The target was the damage-inducible protein DinB from Acidobacteriota.

Target sequence: MAVTPEALRTHLDYTVWASRRLVNAASSLPAEELTRDFRSADHSILGTLVHVYAADRVWFGRIHGNPPARFIDPENDMRLEVLQNNWPALYKCWQEWASGLSEDSIGSKISYKDLKGNPYETPLWQIVLHVVNHGTHHRGQVSGFLRALGHTPPPVDLIAYYREISHATHK

Starting nanobody, numbered sequentially along the chain: QVQLQESGGGLVQAGGSLRLSCAASGSILSLYPIGWYRQAPGKQREFVAISTDELTFLAGSVKGRFTISRDNAKNTVYLQMNSLEPEDTAVYYCNVLKKGKEYWGQGTQVTVSA

A model of the two together, with the target as the first chain:
């Protein structure tokens, strides 16, 4: 098997850990820095983190056959409070769902449509890896923006997470 | 600051039903994620259900037996528990997630007898 249910659960735990660390860093920024336009696709630290939240929400909906009507709700999603409240709630759902993953379930194909309506079938394990990797991509952007503002970003490397949980299990 | 009060617990025979209520101060239920958790003696608190304005989700162990719902006009979240089993015996807590922090009620005891 290319991946195991345990590896998928661990990587989901990692992406939750990493995202929360960056949301915490963002929560201490002045509003101007949180929303400063870095001329990227999602513009700001806030916009980039909201993009990751929105993608995590869409993928959870696709897995369960109930995708949201749109990717981002501009009236409601573009707020730090959403990242502090709704994103942790969504991640709790991801983690609780992942506790039931099995060798059989991770190989099962999920049918969904992209935002343009094109149909796809994708093995569940690939979707989970994509969710984690997508978050890692954008978290790298946020770390760079924090440095450009003169702040030291918190460590969010995967190996830092593995080192942290290794110390917890050896205690 | 945030006040939550659970009610509706009690003693019930296996196969029976209960409805738990969680009343919150202010308009908190319309603004924030609300969850149900439970803790059996000697065990860690475990997730039961969560409700947001866009999402409801239940733990696998209760899916199909429990339903979570919100009444924003009454500032109340409900947990409808059907087909109860002795393993559902626990103190049930509601919580709210506000600004990244969890706030908890005092809990309500549910006891399911064989």
């Amino acid at each position: 098997m290319a991946v195991t249910p345990e590896a998928l659960r661990t990587h989901l735990d990692y992406t939750v850990w990493a995202s929360r660390r960056l949301v915490n860093a963002a929560s201490s920024l002045p509003a101007e820095e949180l929303t400063r336009d870095f001329r990227s696709a999602d513009h700001s630290i806030l916009g980039t983190l909201v993009h990751v939240y929105a993608a995590d929400r869409v993928w959870f909906g696709r897995i369960h056959g109930n995708p949201p009507a749109r990717f981002i709700d501009p009236e409601n999603d573009m707020r730090l409070e959403v990242l502090q409240n709704n994103w942790p709630a969504l991640y709790k759902c991801w983690q609780e769902w992942a506790s039931g993953l099995s060798e059989d379930s991770i190989g099962s194909k999920i049918s969904y449509k992209d935002l343009k309506g094109n149909p796809y079938e994708t093995p569940l394990w690939q979707i989970v890896l994509h969710v984690v990797n997508h978050g890692t991509h954008h978290r790298g952007q946020v770390s760079g923006f924090l440095r450009a503002l003169g702040h030291t970003p918190p460590p969010v490397d995967l190996i830092a997470y593995y080192r942290e949980i290794s110390h917890a299990t050896h205690k | 600051q945030v006040q939550l009060q659970e009610s509706g617990g009690g003693l019930v025979q296996a196969g029976g039903s209960l409805r738990l209520s969680c009343a919150a101060s202010g308009s908190i239920l319309s603004l924030y994620p609300i969850g149900w958790y439970r803790q059996a003696p000697g065990k860690q608190r475990e997730f039961v259900a969560i409700s947001t304005d866009e999402l409801t989700f239940l733990a696998g162990s209760v899916k199909g037996r429990f339903t979570i719902s919100r009444d924003n006009a009454k500032n109340t979240v409900y947990l409808q528990m059907n087909s109860l089993e002795p393993e559902d015996t626990a103190v049930y807590y509601c919580n709210v997630l506000k600004k990244g922090k969890e706030y908890w009620g005092q809990g309500t005891q549910v006891t399911v007898s064989a």

None of these binders was made or assayed, so every structure and binding effect is a prediction.

Swapping in P33K+F57W+K98R+K99L was predicted to leave a much weaker binder. The mutant had no reliable pose, so no single edit could be blamed. In the parent sequence, P33 in CDR1 lay against target N85 and A89, and F57 in CDR2 against F60, C93, E96 and W97. Both sites may have been too snug for larger side chains.

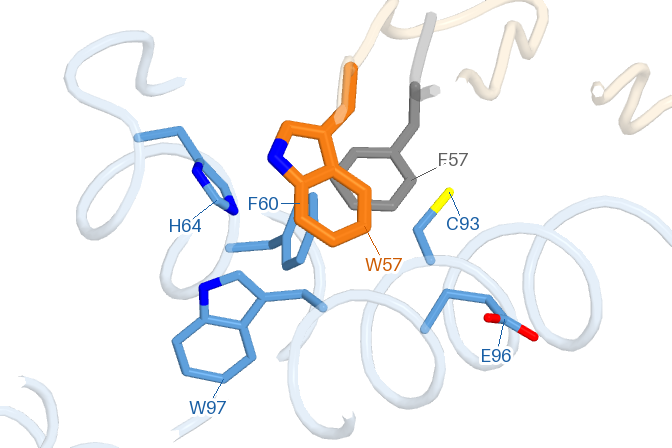
Binder edit F57W near target F60, C93, E96 and W97, with the old side chain gray, the new one orange and target residues blue. Only one of the repeated predictions is pictured each time, with dashes for its possible hydrogen bonds; the description keeps to bonds found in a majority of the models.

The prediction for P33L+I50Y+L55F+G100L was that it weakened binding. Binder L33 and Y50 met target K92 and C93, whereas their predecessors had touched A89. The pose shifted, F55 lost target F60, and the backbone hydrogen bonds at binder position 100 disappeared. Added bulk probably pushed the nanobody out of register.

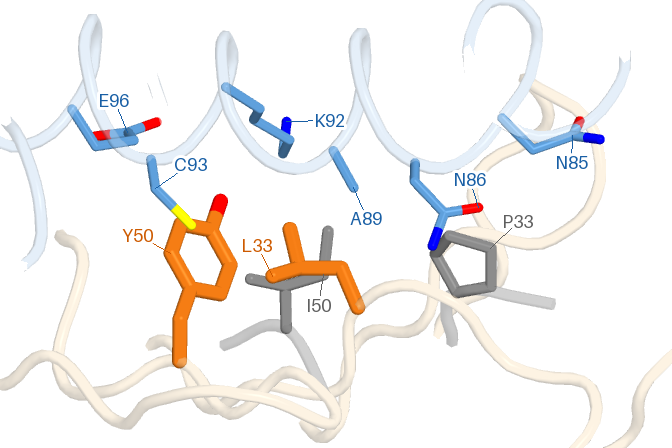
Binder edits P33L+I50Y near target A89, K92, C93 and E96.

For predicted binding, Y32W+P33E+D53A+L97I was highly detrimental, and no dependable pose emerged. Binder Y32, P33 and L97 had all rested against target N85. Placing a charge where proline had met the methyl group of target A89 was one plausible cost.

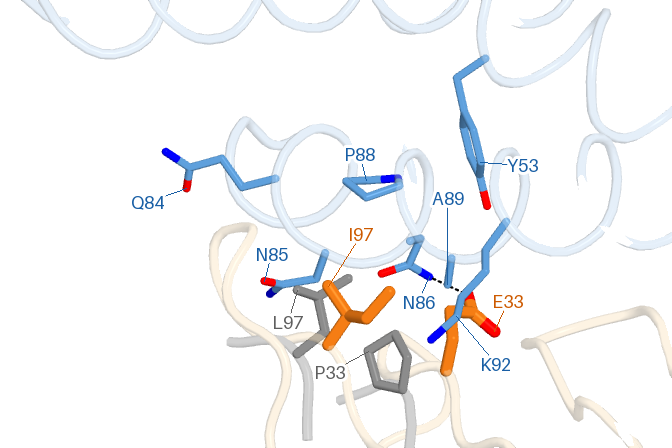
Binder edits P33E+L97I near target N85, P88 and A89.

Swapping in L31N+Y32H+K98N+G100Y gave a much stronger binder in the prediction, and this became the parent sequence. Binder H32 added a hydrogen bond to target N85, which tyrosine had only leaned on. In CDR3, Y100 kept glycine's backbone bond to target Q84 and laid its ring against R20, V23 and P88. Binder N31 and N98 only brushed N85, while the unedited E54 gained a hydrogen bond to target Y53. The credit could not be divided among the edits.

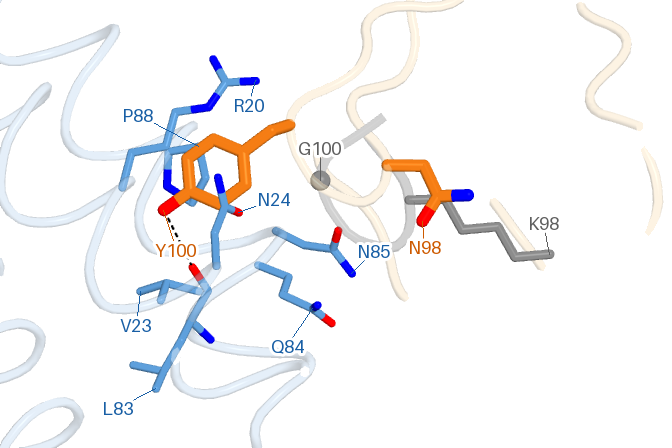
Binder edits G100Y+K98N near target R20, V23, Q84, N85 and P88.

The expectation for E54H+F57L+N98D+Y100W was that it greatly weakened binding. Binder W100 spread farther than tyrosine, reaching target W87 and Y91. However, H54 gave up glutamate's salt bridge to target R57 and hydrogen bond to Y53, and L57 no longer reached F60. The CDR2 losses seemed to outweigh the broader CDR3 contact.

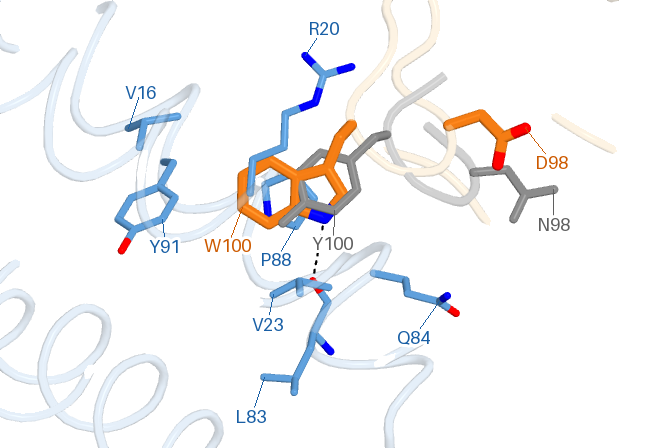
Binder edits Y100W+N98D near target R20, V23, Q84, P88 and Y91.

For modelled binding, F57V+K99A+Y100T+E102G was severely detrimental, leaving no trustworthy pose. Every edit shortened a contacting side chain. The binder lost the ring that had covered target F60, C93 and W97, as well as the glutamate that had formed a salt bridge with target K92.

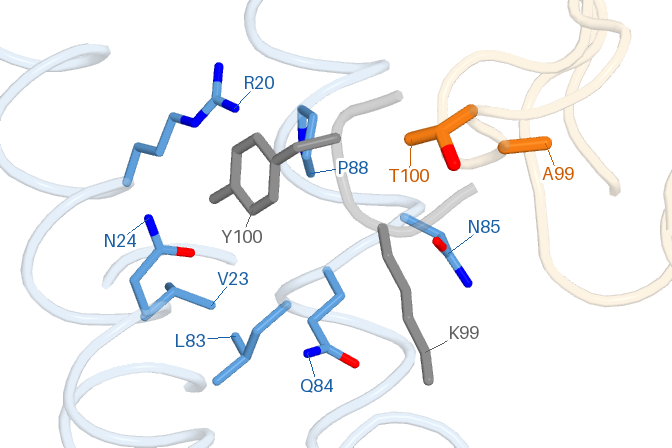
Binder edits Y100T+K99A, laid onto the parent pose, near target R20, Q84, N85 and P88.

Swapping in N31L+E54Q+L55F+Y100G left an about equally good binder by prediction, so the parent sequence stayed. Binder Q54 replaced the salt bridge to target R57 with a hydrogen bond and removed a negative charge near target D77. Binder F55 kept target L90 and C93, while the backbones of L31 and G100 bonded to N86 and N85, respectively. Evidently the ring at position 100 was dispensable in this combination.

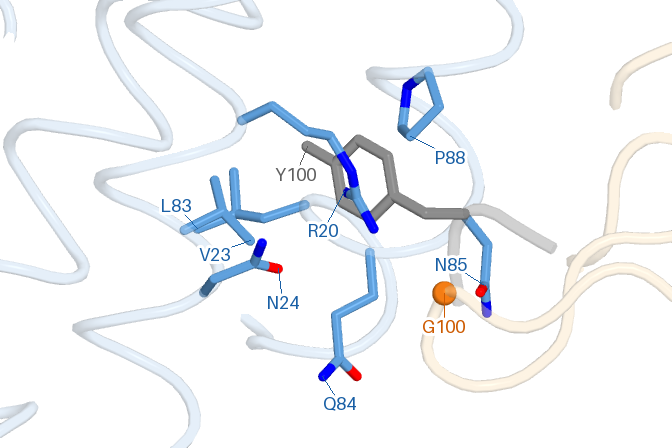
Binder edit Y100G near target R20, V23, Q84 and P88.

P33S+E54Y+L55T+L97W was expected to weaken binding sharply. Binder Y54 left target Y53 and R57 for a site around R79, T55 lost the hydrophobic patch of F60, L90 and C93, and S33 hardly reached A89. Binder W97 traded target P88 for K92. The pose moved and binder F57 lost target C93 and W97, suggesting that the new contacts were poor substitutes for the hydrophobic ones.

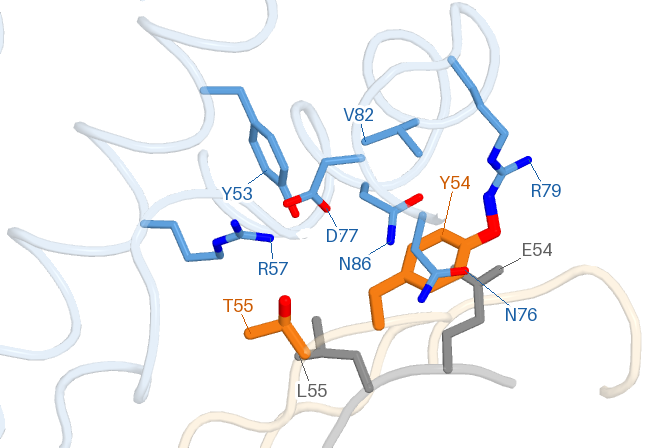
Binder edits E54Y+L55T near target Y53, R57, D77 and R79, with the old binder laid onto the new pose.

For computed binding, F57I+L97V+K99P+Y100K was very detrimental, and no credible pose was found. Isoleucine removed the ring at binder position 57. Proline, with no amide hydrogen and little flexibility, may also have disturbed the backbone bond that binder K99 had made to target N85.

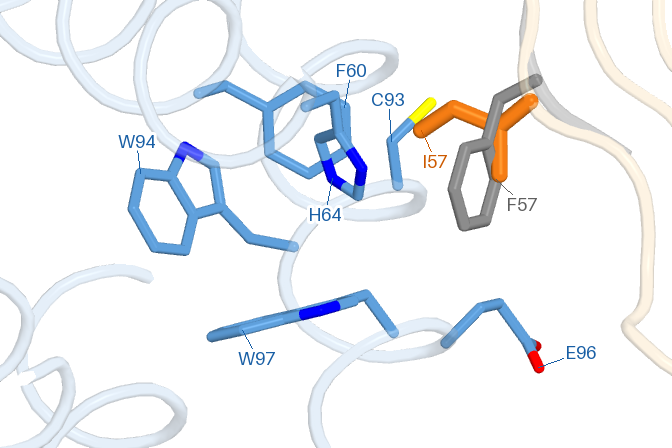
Binder edit F57I, laid onto the parent pose, near target F60, C93 and W97.

Swapping in L55V+F57R+L97Y+Y100F was predicted to leave a far weaker binder, again without a settled pose. Binder L55 and F57 had together covered target F60 and C93. Shortening one and charging the other probably suited this nonpolar surface poorly, though the CDR3 edits could have contributed.

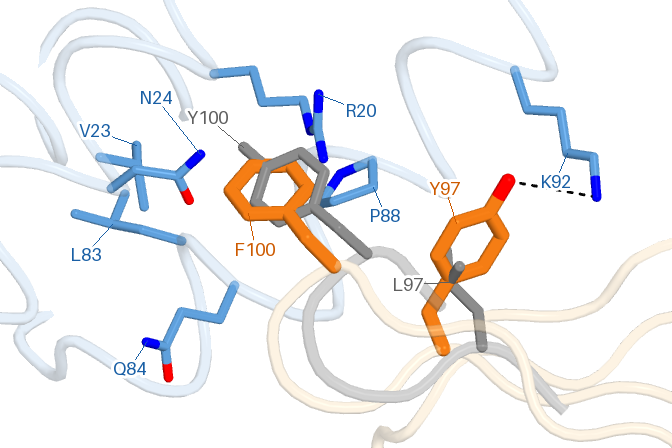
Binder edits Y100F+L97Y near target R20, Q84, P88 and K92.

The forecast for N31S+N98D+K99Y+Y100M was that it greatly weakened binding. Binder Y99 kept the backbone bond to target N85 and added contact with E81, while M100 kept the bond to Q84 but lost P88. Elsewhere, binder H32 loosened against N85 and L55 left target F60. These modest changes did not readily explain so large a drop.

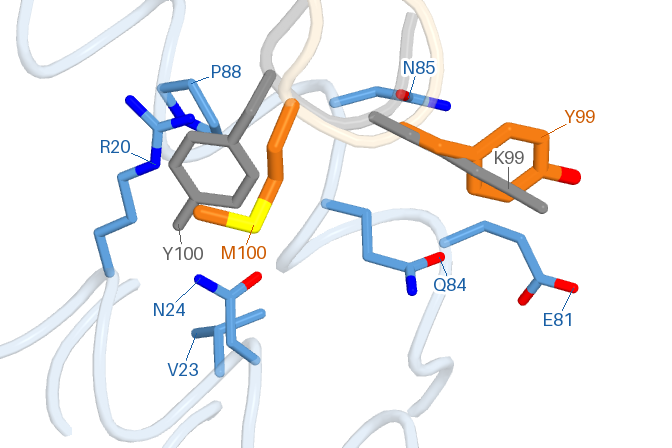
Binder edits Y100M+K99Y near target R20, E81, Q84 and N85.

For predicted binding, N31Y+L55I+F57V+Y100F was strongly detrimental. Binder Y31 formed a hydrogen bond to target N85, but H32 and P33 both lost that residue. Binder I55 lost target L90, V57 lost C93, and F100 no longer made the backbone bond to Q84. The shorter-reaching, branched CDR2 side chains apparently covered the hydrophobic patch less well.

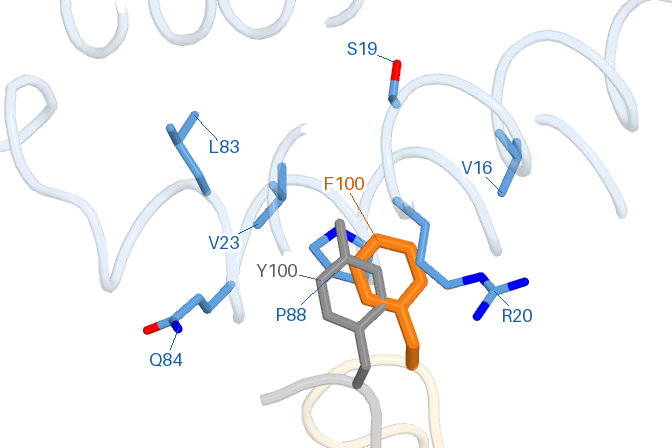
Binder edit Y100F near target R20, V23, Q84 and P88.

Swapping in N31G+I50E+T52K+Y100F left a much weaker binder in the model, with no convincing pose. Binder I50 had rested on target A89, and T52 had grazed it. Charges in both places may have been costly, since alanine offers nothing to replace their lost water.

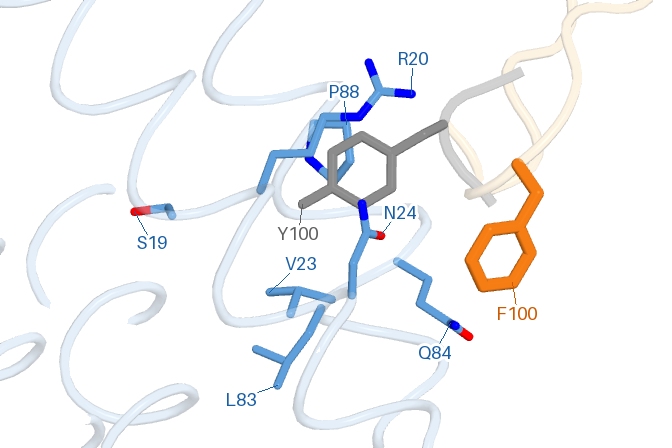
Binder edit Y100F, laid onto the parent pose, near target R20, V23, Q84 and P88.

The prediction for P33A+L55F+L97I+Y100G was that it weakened binding. Binder A33 lost target N85 and scarcely met A89, while I97 touched only P88. Binder F55 lost target F60, and G100 kept just the backbone bond to Q84. Since L55F and Y100G had appeared in a neutral mutant, thinner contact around A89 was a reasonable suspect.

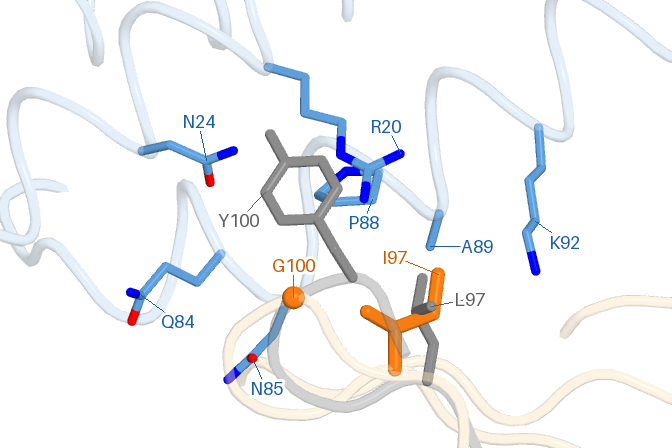
Binder edits Y100G+L97I near target Q84, P88 and A89.

For expected binding, N31Y+P33L+I50Y+F57N was highly detrimental. The small, polar binder N57 only skimmed target F60 and H64, abandoning C93 and W97. Binder Y50 moved from target A89 to E96, L33 extended to K92 and C93, and Y31 touched N85 as H32 lost it. These new contacts apparently could not replace the missing ring.

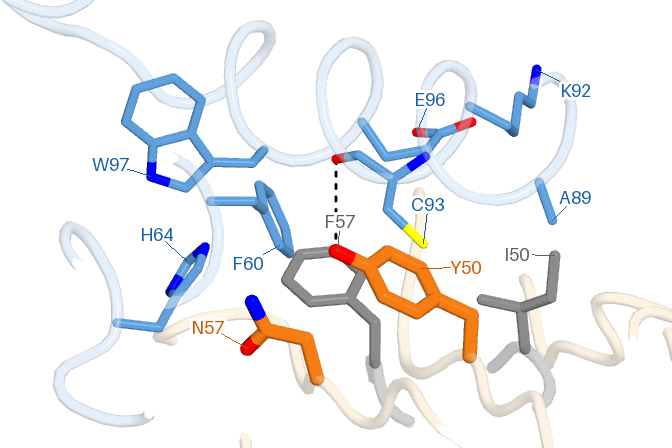
Binder edits F57N+I50Y near target F60, A89, C93, E96 and W97.

Swapping in E54Q+F57Y+L97I+Y100G gave a stronger binder by prediction, and this became the parent sequence. Binder Q54 hydrogen bonded to target Y53, R57 and D77, turning a like-charged neighbor into a partner. Binder Y57 lost target W97 but kept a ring against F60 and C93 and added a hydrogen bond to E96. Binder I97 extended its contacts to target N85 and K92, G100 retained the bond to Q84, and H32 let go of N85. L97I and Y100G had also appeared in a weaker mutant, which pointed toward the CDR2 pair without isolating either edit.

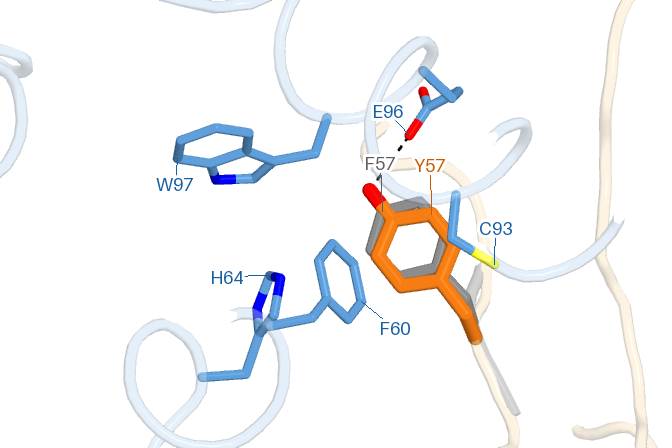
Binder edit F57Y near target F60, C93, E96 and W97.

That mutant was the best overall, predicted to bind far better than the start. It carried L31N+Y32H+E54Q+F57Y+L97I+K98N, with position 100 back to glycine.

Final sequence: QVQLQESGGGLVQAGGSLRLSCAASGSILSNHPIGWYRQAPGKQREFVAISTDQLTYLAGSVKGRFTISRDNAKNTVYLQMNSLEPEDTAVYYCNVINKGKEYWGQGTQVTVSA

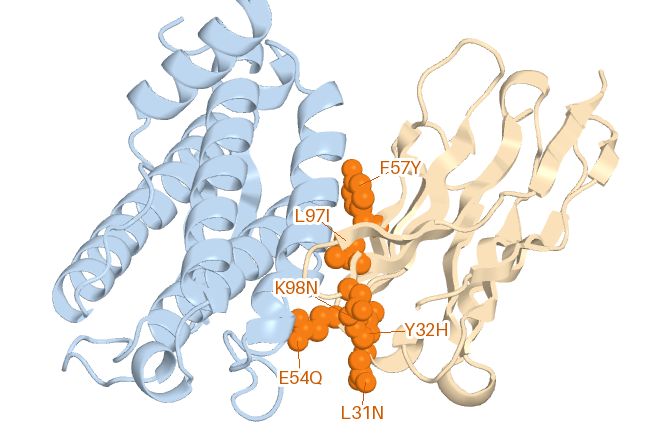
The final complex, with the target pale blue, the binder pale orange and side chains differing from the start as orange spheres.

The predictions favored covering the target's hydrophobic patch at F60, L90 and C93 with leucine at binder position 55 and tyrosine or phenylalanine at 57, where tyrosine also bonded to target E96. They favored compact nonpolar side chains around target P88 and A89, supplied by binder P33, I50 and I97. At binder position 54, glutamine suited the mixed charges of target R57 and D77, though glutamate was also workable.

The favored design also held target N85 and Q84 through the backbone of binder positions 99 and 100, with no large side chain needed at 100. Binder D53 bonded to target N86, and binder Y37 and E102 to target K92.

The predictions argued against replacing P33 or I50, putting tryptophan or a nonaromatic residue at 57, or using β-branched residues at 55. Because every mutant combined several edits, these were trends across designs and not isolated effects.